# Tuning an antibody against ribonuclease VapC

The surface this antibody covers on ribonuclease VapC, from Pseudomonadota, is made mostly of helices and the loops that follow them. It offers a hydrophobic patch rich in leucine, several exposed backbone groups, and charged side chains of both signs.

Target sequence: MILVDTSVWINHMRASLPALNAQLEARNVLCHEMVIGELACGNLAARDTALRDLIALPVAATVRPKDLLQLIEGRRLMGRGIRYVDANLLGSTLAREGTTLWTHDKRLQDIAIELGIAHLEGEGV

The binder is an antibody Fv, a pair of heavy and light variable domains.

Starting sequences: VH: EVQLVESGGGLVQPGGSLRLSCAASGFTFSSYVMSWVRQAPGKGLEWVSVIYTSGKTYYADSVKGRFTISRHNSKNTLYLQMNSLRAEDTAVYYCARYSRNYLVWGQGTTVTVSS VL: DIVMTQSPSFLSASVGDRVTITCRASQGIGELFFAWYQQKPGKAPKLLIYAANKLKSGVPSRFSGSGSGTEFTLTISSLQPEDFATYYCQQSTGNFIATFGQGTKLEIK

Predicted complex (target, then binder):
């Protein structure tokens, strides 16, 4: 399955992404409660419907703060321009076999590639 | 399918040198952290060394200064150069790839250090 | 330098028995970094449990993992003939540096 980060959702809401629609139709998309929270802090068009649809998706398990601190230290994620939510998405993806992380943030994507968990859309186009 | 095939093991005298190779296939080699793990006869698993995609390396204290891990990404090959070999280096040496936070293993190659 | 200590080091059991193997770490281990391997003679280790409690695909459901912090357990609910092997715990918390428990040899009684 594919865990979709905030950057991909924001771009989808601005201009519908055919690749994300295809994954949603295939029931291949995971959401994360921290991503829902970040989107909820923004200005959402059709807010009630958008939040309901996001909450209805399957949810990846969050990573407890102490385990996430170990990930940050053990994989040297500090000072790489990622946020706490990004680190939690990395941890949630690592905890689930067969799951990849989809992001449009270059810094987060580079880390996901290093960890072997990146979703690489458009490769080989 | 991921395949890791070790070679270069054999019998060597104490103080000698040996170079192990690991041929990798079925994945994008340059994108993965690689490791060597050894197992002495009748003993447990012992981590030896790791090499990052960036080329950064770490070594077990027991081999530091004597062993050098390296990679040749265009050849899909991992290496372990072993110098100043000792009897306690006698083991099966496994090539391993990190998959997330755990290892995918090769078949191993045997190194025997004996007079 | 995280030291992993397995208990027991040796276990004799019969087909059908429930067995439990414990791994203790010298300091706290995040669940994401903890794994159990099975090794049969002359073979490379094979992953059983990843992220402390998640079953690797293709591994029989009689295997399970639990624990957090400094203590982790591997349980085999009903021992089968093919389960007689050596079992290792592993952590990879710092810098992709793996450390292993000393192993638990499980033999037929």
């Amino acid at each position: 399955m594919i865990l979709v980060d905030t950057s991909v959702w924001i771009n989808h809401m601005r201009a519908s992404l055919p690749a994300l629609n295809a994954q949603l139709e295939a029931r291949n998309v995971l959401c994360h409660e921290m991503v829902i929270g970040e989107l909820a802090c923004g200005n959402l068009a059709a807010r009630d419907t958008a939040l309901r649809d996001l909450i209805a998706l399957p949810v990846a398990a969050t990573v407890r703060p102490k385990d996430l601190l170990q990930l940050i230290e053990g994989r040297r994620l500090m000072g790489r321009g990622i946020r706490y939510v990004d680190a939690n998405l990395l941890g949630s993806t690592l905890a689930r076999e067969g799951t990849t992380l989809w992001t449009h943030d270059k810094r987060l994507q580079d880390i996901a590639i290093e960890l072997g968990i990146a979703h690489l859309e458009g490769e080989g186009v | 399918e991921v395949q890791l095939v070790e070679s270069g093991g054999g019998l060597v005298q104490p103080g000698g040198s040996l170079r192990l190779s690991c041929a990798a296939s079925g994945f994008t080699f340059s994108s993965y952290v690689m490791s060597w793990v050894r197992q002495a006869p009748g003993k447990g698993l012992e981590w030896v060394s790791v090499i990052y995609t960036s080329g950064k390396t770490y070594y077990a204290d027991s081999v530091k200064g004597r062993f050098t891990i390296s990679r040749h990404n265009s050849k899909n090959t991992l290496y372990l150069q072993m110098n100043s070999l000792r009897a306690e280096d006698t083991a099966v040496y496994y090539c391993a790839r990190y998959s997330r936070n755990y290892l995918v293993w090769g078949q191993g190659t045997t190194v025997t250090v004996s007079s | 330098d995280i030291v992993m200590t397995q208990s027991p080091s040796f276990l004799s059991a019969s087909v059908g028995d429930r067995v439990t193997i414990t791994c203790r770490a010298s300091q706290g281990i995040g669940e994401l970094f903890f794994a159990w391997y099975q090794q049969k003679p002359g073979k490379a280790p094979k992953l059983l449990i990843y992220a402390a409690n998640k079953l690797k695909s293709g591994v029989p459901s009689r295997f399970s993992g639990s624990g957090s912090g400094t203590e982790f357990t591997l349980t085999i609910s009903s021992l089968q003939p093919e389960d007689f092997a050596t079992y290792y715990c592993q952590q990879s918390t710092g810098n992709f540096i793996a450390t292993f428990g000393q192993g638990t040899k499980l033999e037929i009684k």

Numbering runs sequentially along each chain and follows no antibody scheme. Every structure and every change in binding described here is computed, not measured. Each trial makes one replacement in the parent, meaning the best design so far, and is judged against it.

## Trial 1: heavy R100H

Heavy R100H, in CDR-H3, is predicted to be helpful. The arginine hydrogen bonds to the backbone of target T93 and T99 and rests against target L94 and I117. Histidine keeps all of this, adding a hydrogen bond to the backbone of target R96 and contact with target E97. Elsewhere, light F96 gains contact with target L115, while light L32 loses target L94.

The compact ring probably fits its polar atoms to this stretch of backbone better than the long arginine does. This design becomes the parent.

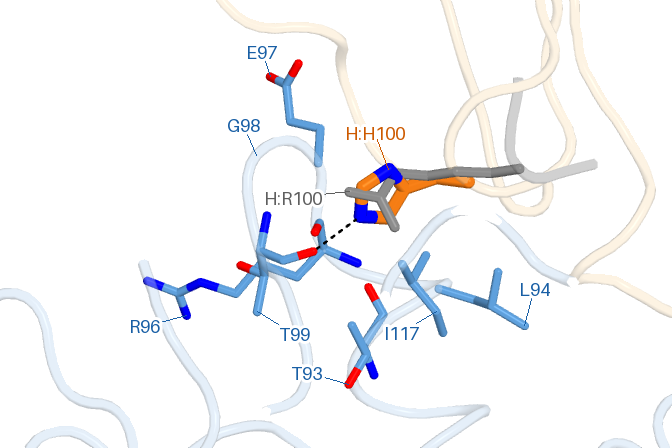
Heavy R100H, with the old side chain in gray, the new one in orange, and target residues including T93, R96 and T99 in blue. Dashes in these pictures mark polar contacts in a single prediction; some don't hold up in repeat predictions, and the text doesn't count them.

## Trial 2: heavy H100Y

With heavy H100Y, computed binding goes down. Tyrosine still lies against target L94, E97 and I117 and bonds to the backbone of target T99, but the hydrogen bonds to target T93 and R96 disappear. A new bond from the light G28 backbone to target Q70 does not make up the difference. Histidine's ring nitrogens seem to matter more than a ring alone, and heavy H100 stays.

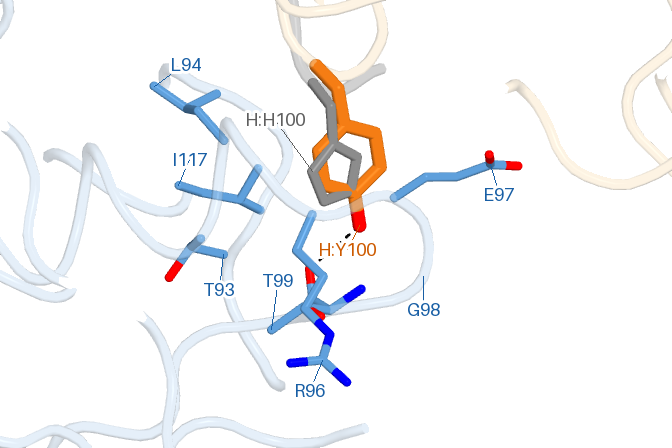
Heavy H100Y beside target T93, L94, R96, E97, T99 and I117.

## Trial 3: light S92G

The design carrying light S92G, in CDR-L3, is predicted to bind worse. Serine hydrogen bonds to target R75 through both its backbone and its hydroxyl, and glycine keeps only the backbone bond. The neighbors shift too: light G94 takes over from light T93 in bonding to target R75, and light N95 loses its backbone bond to target G74. The missing hydroxyl and a looser loop are both plausible causes. The parent is unchanged.

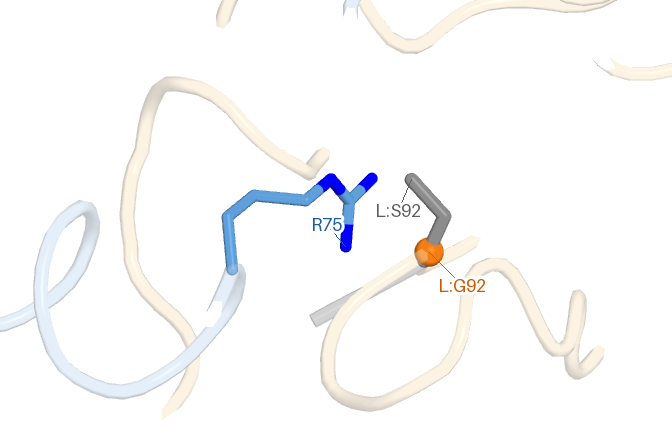
Light S92G next to target R75.

## Trial 4: heavy Y32F

Heavy Y32F, in CDR-H1, is predicted to be harmless, leaving binding about the same. Either ring sits against target G116, which suggests that the tyrosine hydroxyl contributes little there. With no gain, the replacement is not carried forward.

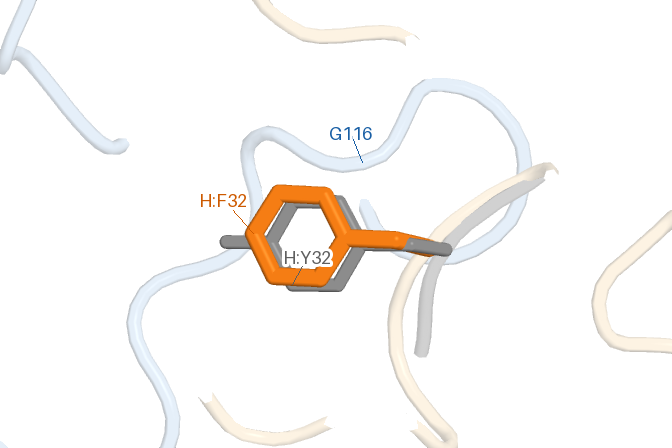
Heavy Y32F alongside target G116.

## Trial 5: heavy Y102K

Computed binding goes down sharply with heavy Y102K, in CDR-H3. The tyrosine only grazes target E97, whereas lysine makes fuller contact, though without forming a salt bridge. Meanwhile, target E97 loses its contact with heavy H100 and its hydrogen bond to the light S57 side chain. A positive charge near a glutamate looks attractive, but here it appears to disturb partners already in place. The parent keeps its tyrosine.

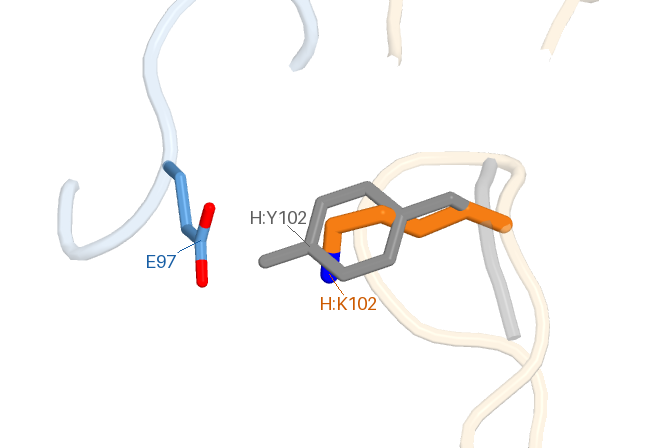
Heavy Y102K with target E97.

## Trial 6: light K56E

Light K56E, in CDR-L2, is expected to give a much weaker binder. The lysine lies along target E97 and forms a salt bridge with it. Glutamate puts a negative charge beside that same acid, and the light S57 side chain loses its hydrogen bond to it as well. Turning attraction into repulsion is the likely cause, outweighing new contacts elsewhere. Light K56 is retained.

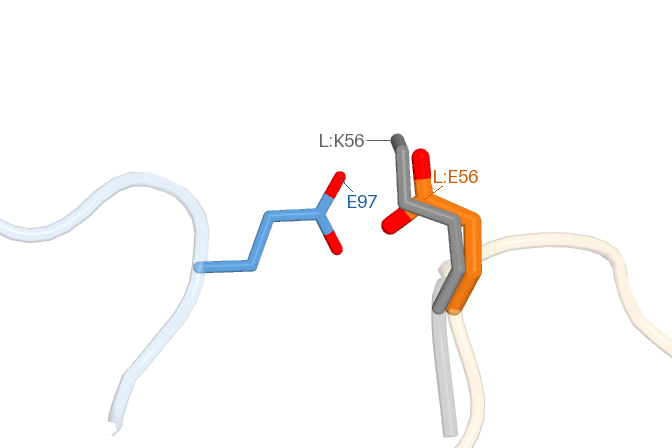
Light K56E near target E97.

## Trial 7: light S92Y

Light S92Y is predicted to be very harmful. Serine holds target R75 with its backbone and hydroxyl, but the tyrosine variant cannot be placed reliably, so there are no new contacts to compare. A bulky ring may simply not fit here, although that is a guess. The parent stands.

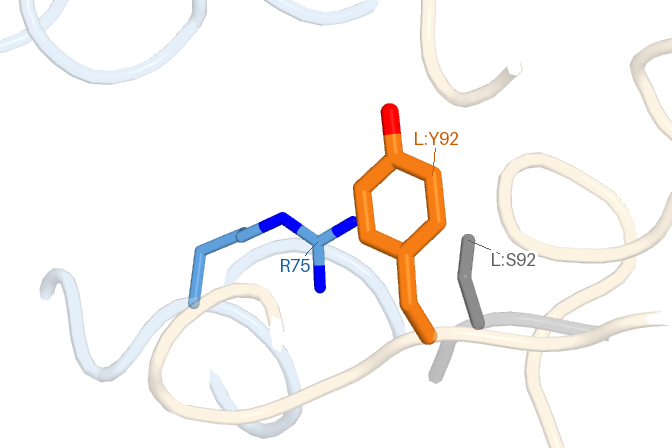
Light S92Y shown with target R75.

## Trial 8: light G30L

After light G30L, in CDR-L1, the antibody is predicted to bind far worse. Glycine hardly reaches target Q70, while leucine meets target D67 and Q70 and makes a backbone hydrogen bond to the latter. However, light E31 loses its salt bridge with target R64, and light F33 loses contact with target Q70. The added bulk may shift the loop away from more valuable interactions, and the glycine remains.

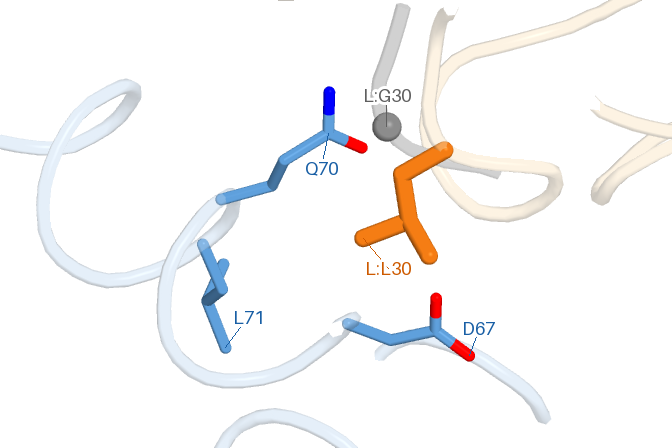
Light G30L facing target D67, Q70 and L71.

## Trial 9: light L32Y

A much weaker binder is expected from light L32Y, also in CDR-L1. Leucine nestles against target L71 and A95. Tyrosine spreads over target V63, D67, G91, L94 and A95 and hydrogen bonds to the backbone of target G91, but it gives up target L71.

Other contacts rearrange, with light F33 losing target Q70 and light Y50 losing target R96. The larger ring may touch more surface at the expense of the overall fit. The replacement is dropped.

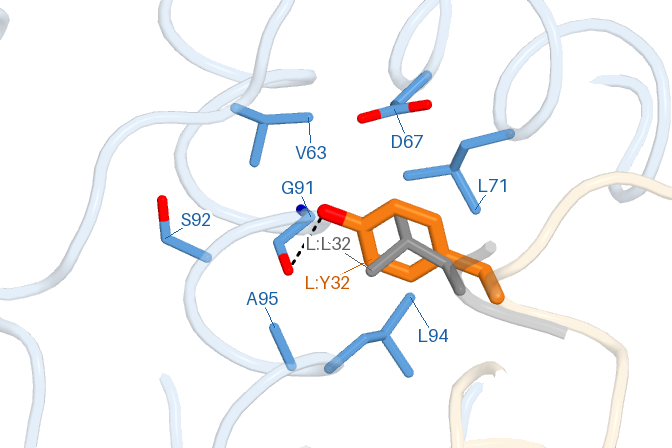
Light L32Y among target V63, D67, L71, G91, L94 and A95.

## Trial 10: light S92Q

Light S92Q sends computed binding down steeply. Glutamine preserves the backbone hydrogen bond to target R75 but does not replace the one from serine's hydroxyl, and light N95 again loses its bond to target G74. Glycine shares these losses at a smaller predicted cost, so glutamine's extra size probably adds to the trouble. Serine stays.

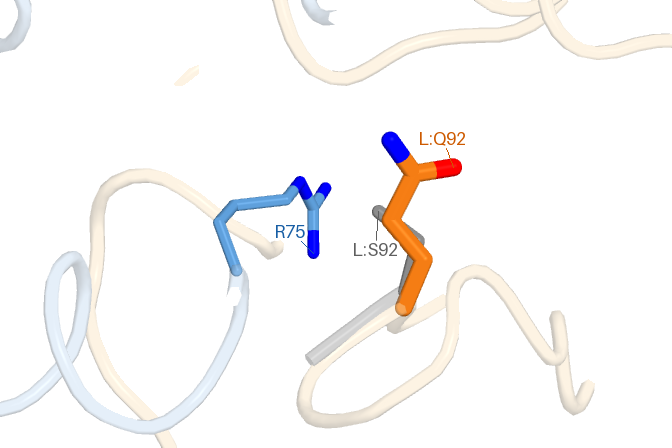
Light S92Q beside target R75.

## Trial 11: light L32T

The light L32T variant is predicted to bind much worse. Threonine loses leucine's contacts with target L71 and A95 and only brushes target L94. Heavy H100 also loses contact with target E97, and light T93 its backbone bond to target R75. Taken with the tyrosine result, this suggests that the patch suits a medium-sized hydrophobic side chain, with threonine too short and polar. The parent keeps leucine.

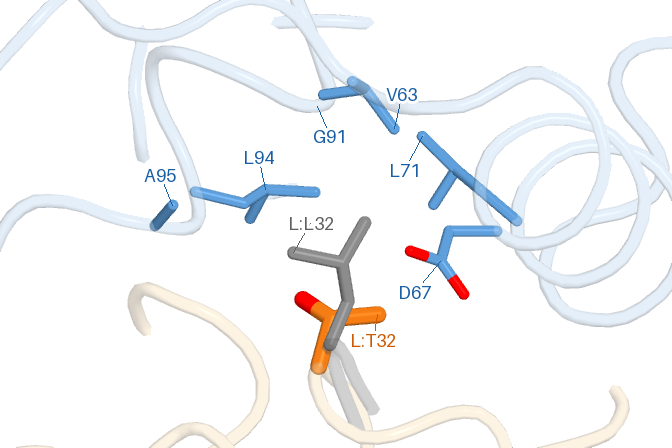
Light L32T with target residues including L71, L94 and A95.

## Trial 12: light S92K

Light S92K is predicted to be strongly harmful. The modelled complex is too uncertain to show what becomes of serine's hydrogen bonds to target R75. Lysine is long, in keeping with the apparent size limit here, and its positive charge could also repel the arginine. It is not adopted.

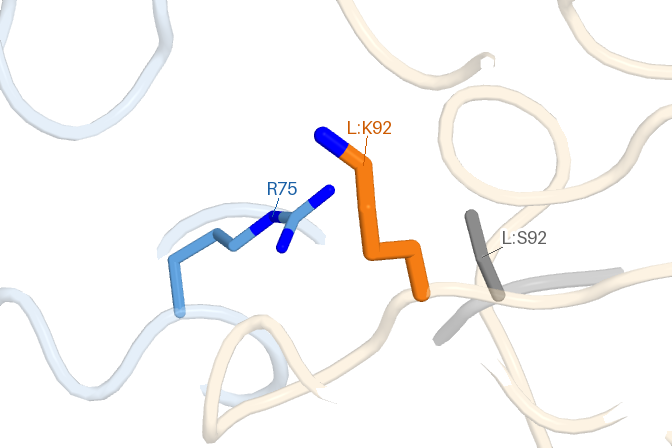
Light S92K together with target R75.

## Trial 13: light G94S

With light G94S, in CDR-L3, computed binding goes up. Glycine and serine both make only marginal contact with target G74 and R75, and nothing is gained or lost elsewhere, so the contacts do not explain the result. Serine allows fewer backbone shapes than glycine and might steady the loop. The new parent carries light S94 along with heavy H100.

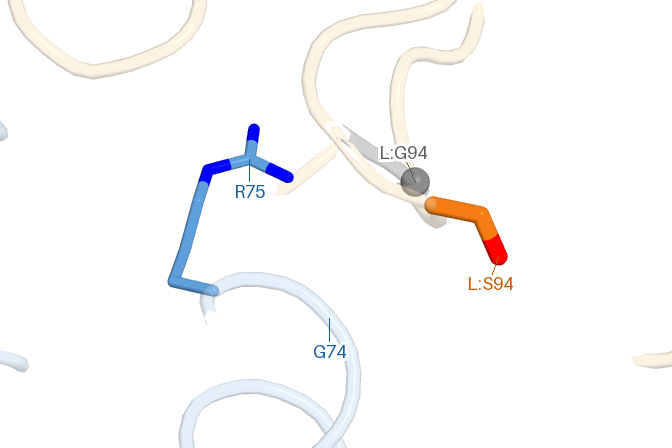
Light G94S near target G74 and R75.

## Trial 14: light T93N

Light T93N, next door in CDR-L3, is expected to make a stronger binder. Threonine's backbone hydrogen bond to target R75 is lost, and asparagine only skims target G74 and R75. The gains lie elsewhere, as light F33 meets target G74 and heavy T28 meets target L120. The local contacts do not account for the improvement, which may come from a small change in how the antibody sits. This design becomes the parent.

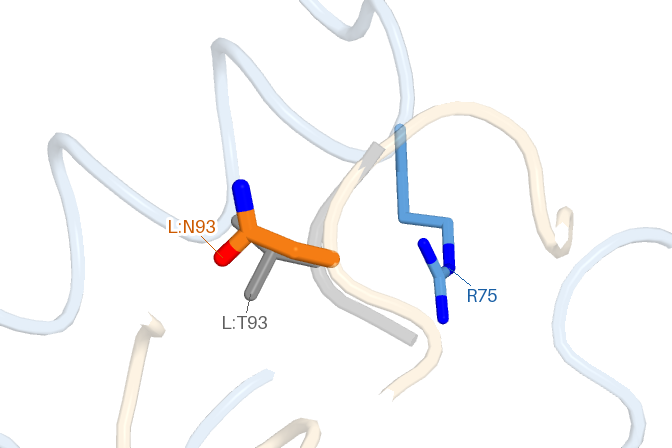
Light T93N alongside target R75.

## Trial 15: light F33H

Light F33H, in CDR-L1, is predicted to be harmful. Phenylalanine spans target Q70, L71, G74 and R75, whereas histidine keeps only target L71. New contacts from heavy N101 to target L94 and from light E31 to target D67 do not compensate. The smaller, more polar ring probably covers this helix face less well, and phenylalanine is kept.

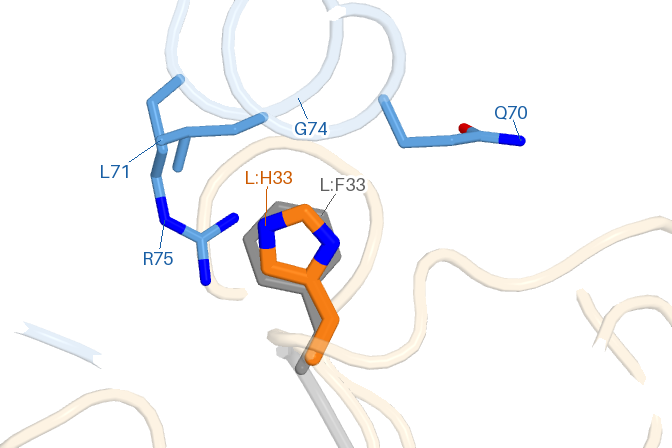
Light F33H facing target Q70, L71, G74 and R75.

## The final design: heavy R100H, light T93N and light G94S

The best design overall comes from trial 14. It is predicted to bind far better than the starting antibody, and its interface is modelled with confidence.

Final sequences: VH: EVQLVESGGGLVQPGGSLRLSCAASGFTFSSYVMSWVRQAPGKGLEWVSVIYTSGKTYYADSVKGRFTISRHNSKNTLYLQMNSLRAEDTAVYYCARYSHNYLVWGQGTTVTVSS VL: DIVMTQSPSFLSASVGDRVTITCRASQGIGELFFAWYQQKPGKAPKLLIYAANKLKSGVPSRFSGSGSGTEFTLTISSLQPEDFATYYCQQSNSNFIATFGQGTKLEIK

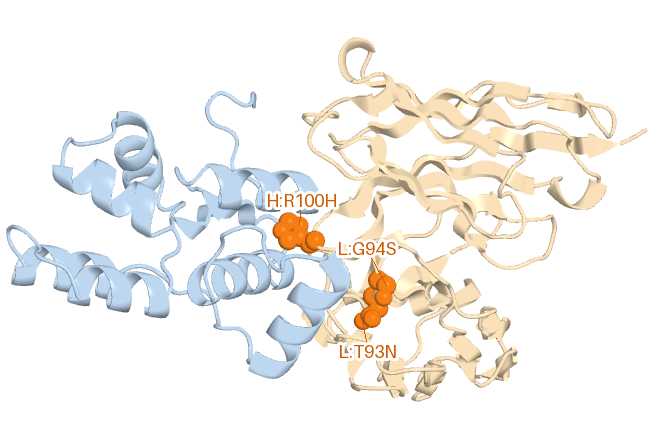
The whole final complex, with the target in pale blue, the binder in pale orange, and side chains that differ from the start as orange spheres.

## What VapC wants from a binder

The predictions favor histidine at heavy 100, where a compact polar ring bonds to the backbone of target T93, R96 and T99. Nearby, they favor a positive side chain at light 56 to pair with target E97, which light Y50 and S57 also hold. Glutamate at light 56 and lysine at heavy 102 are both best avoided.

Around target L71, the preference is for hydrophobic side chains of matching size: leucine at light 32 and phenylalanine at light 33. Glycine fares much better than leucine at light 30, perhaps because it lets light E31 reach target R64. At heavy 32, tyrosine and phenylalanine serve about equally.

At target R75, the predictions favor a small hydrogen-bonding serine at light 92, with glycine costly and the larger side chains tried far more so. Asparagine at light 93 and serine at light 94 are favored despite making little direct contact. Across this surface, extra contact alone is a poor guide, since bulkier replacements that displace their neighbors' interactions tend to lower computed binding.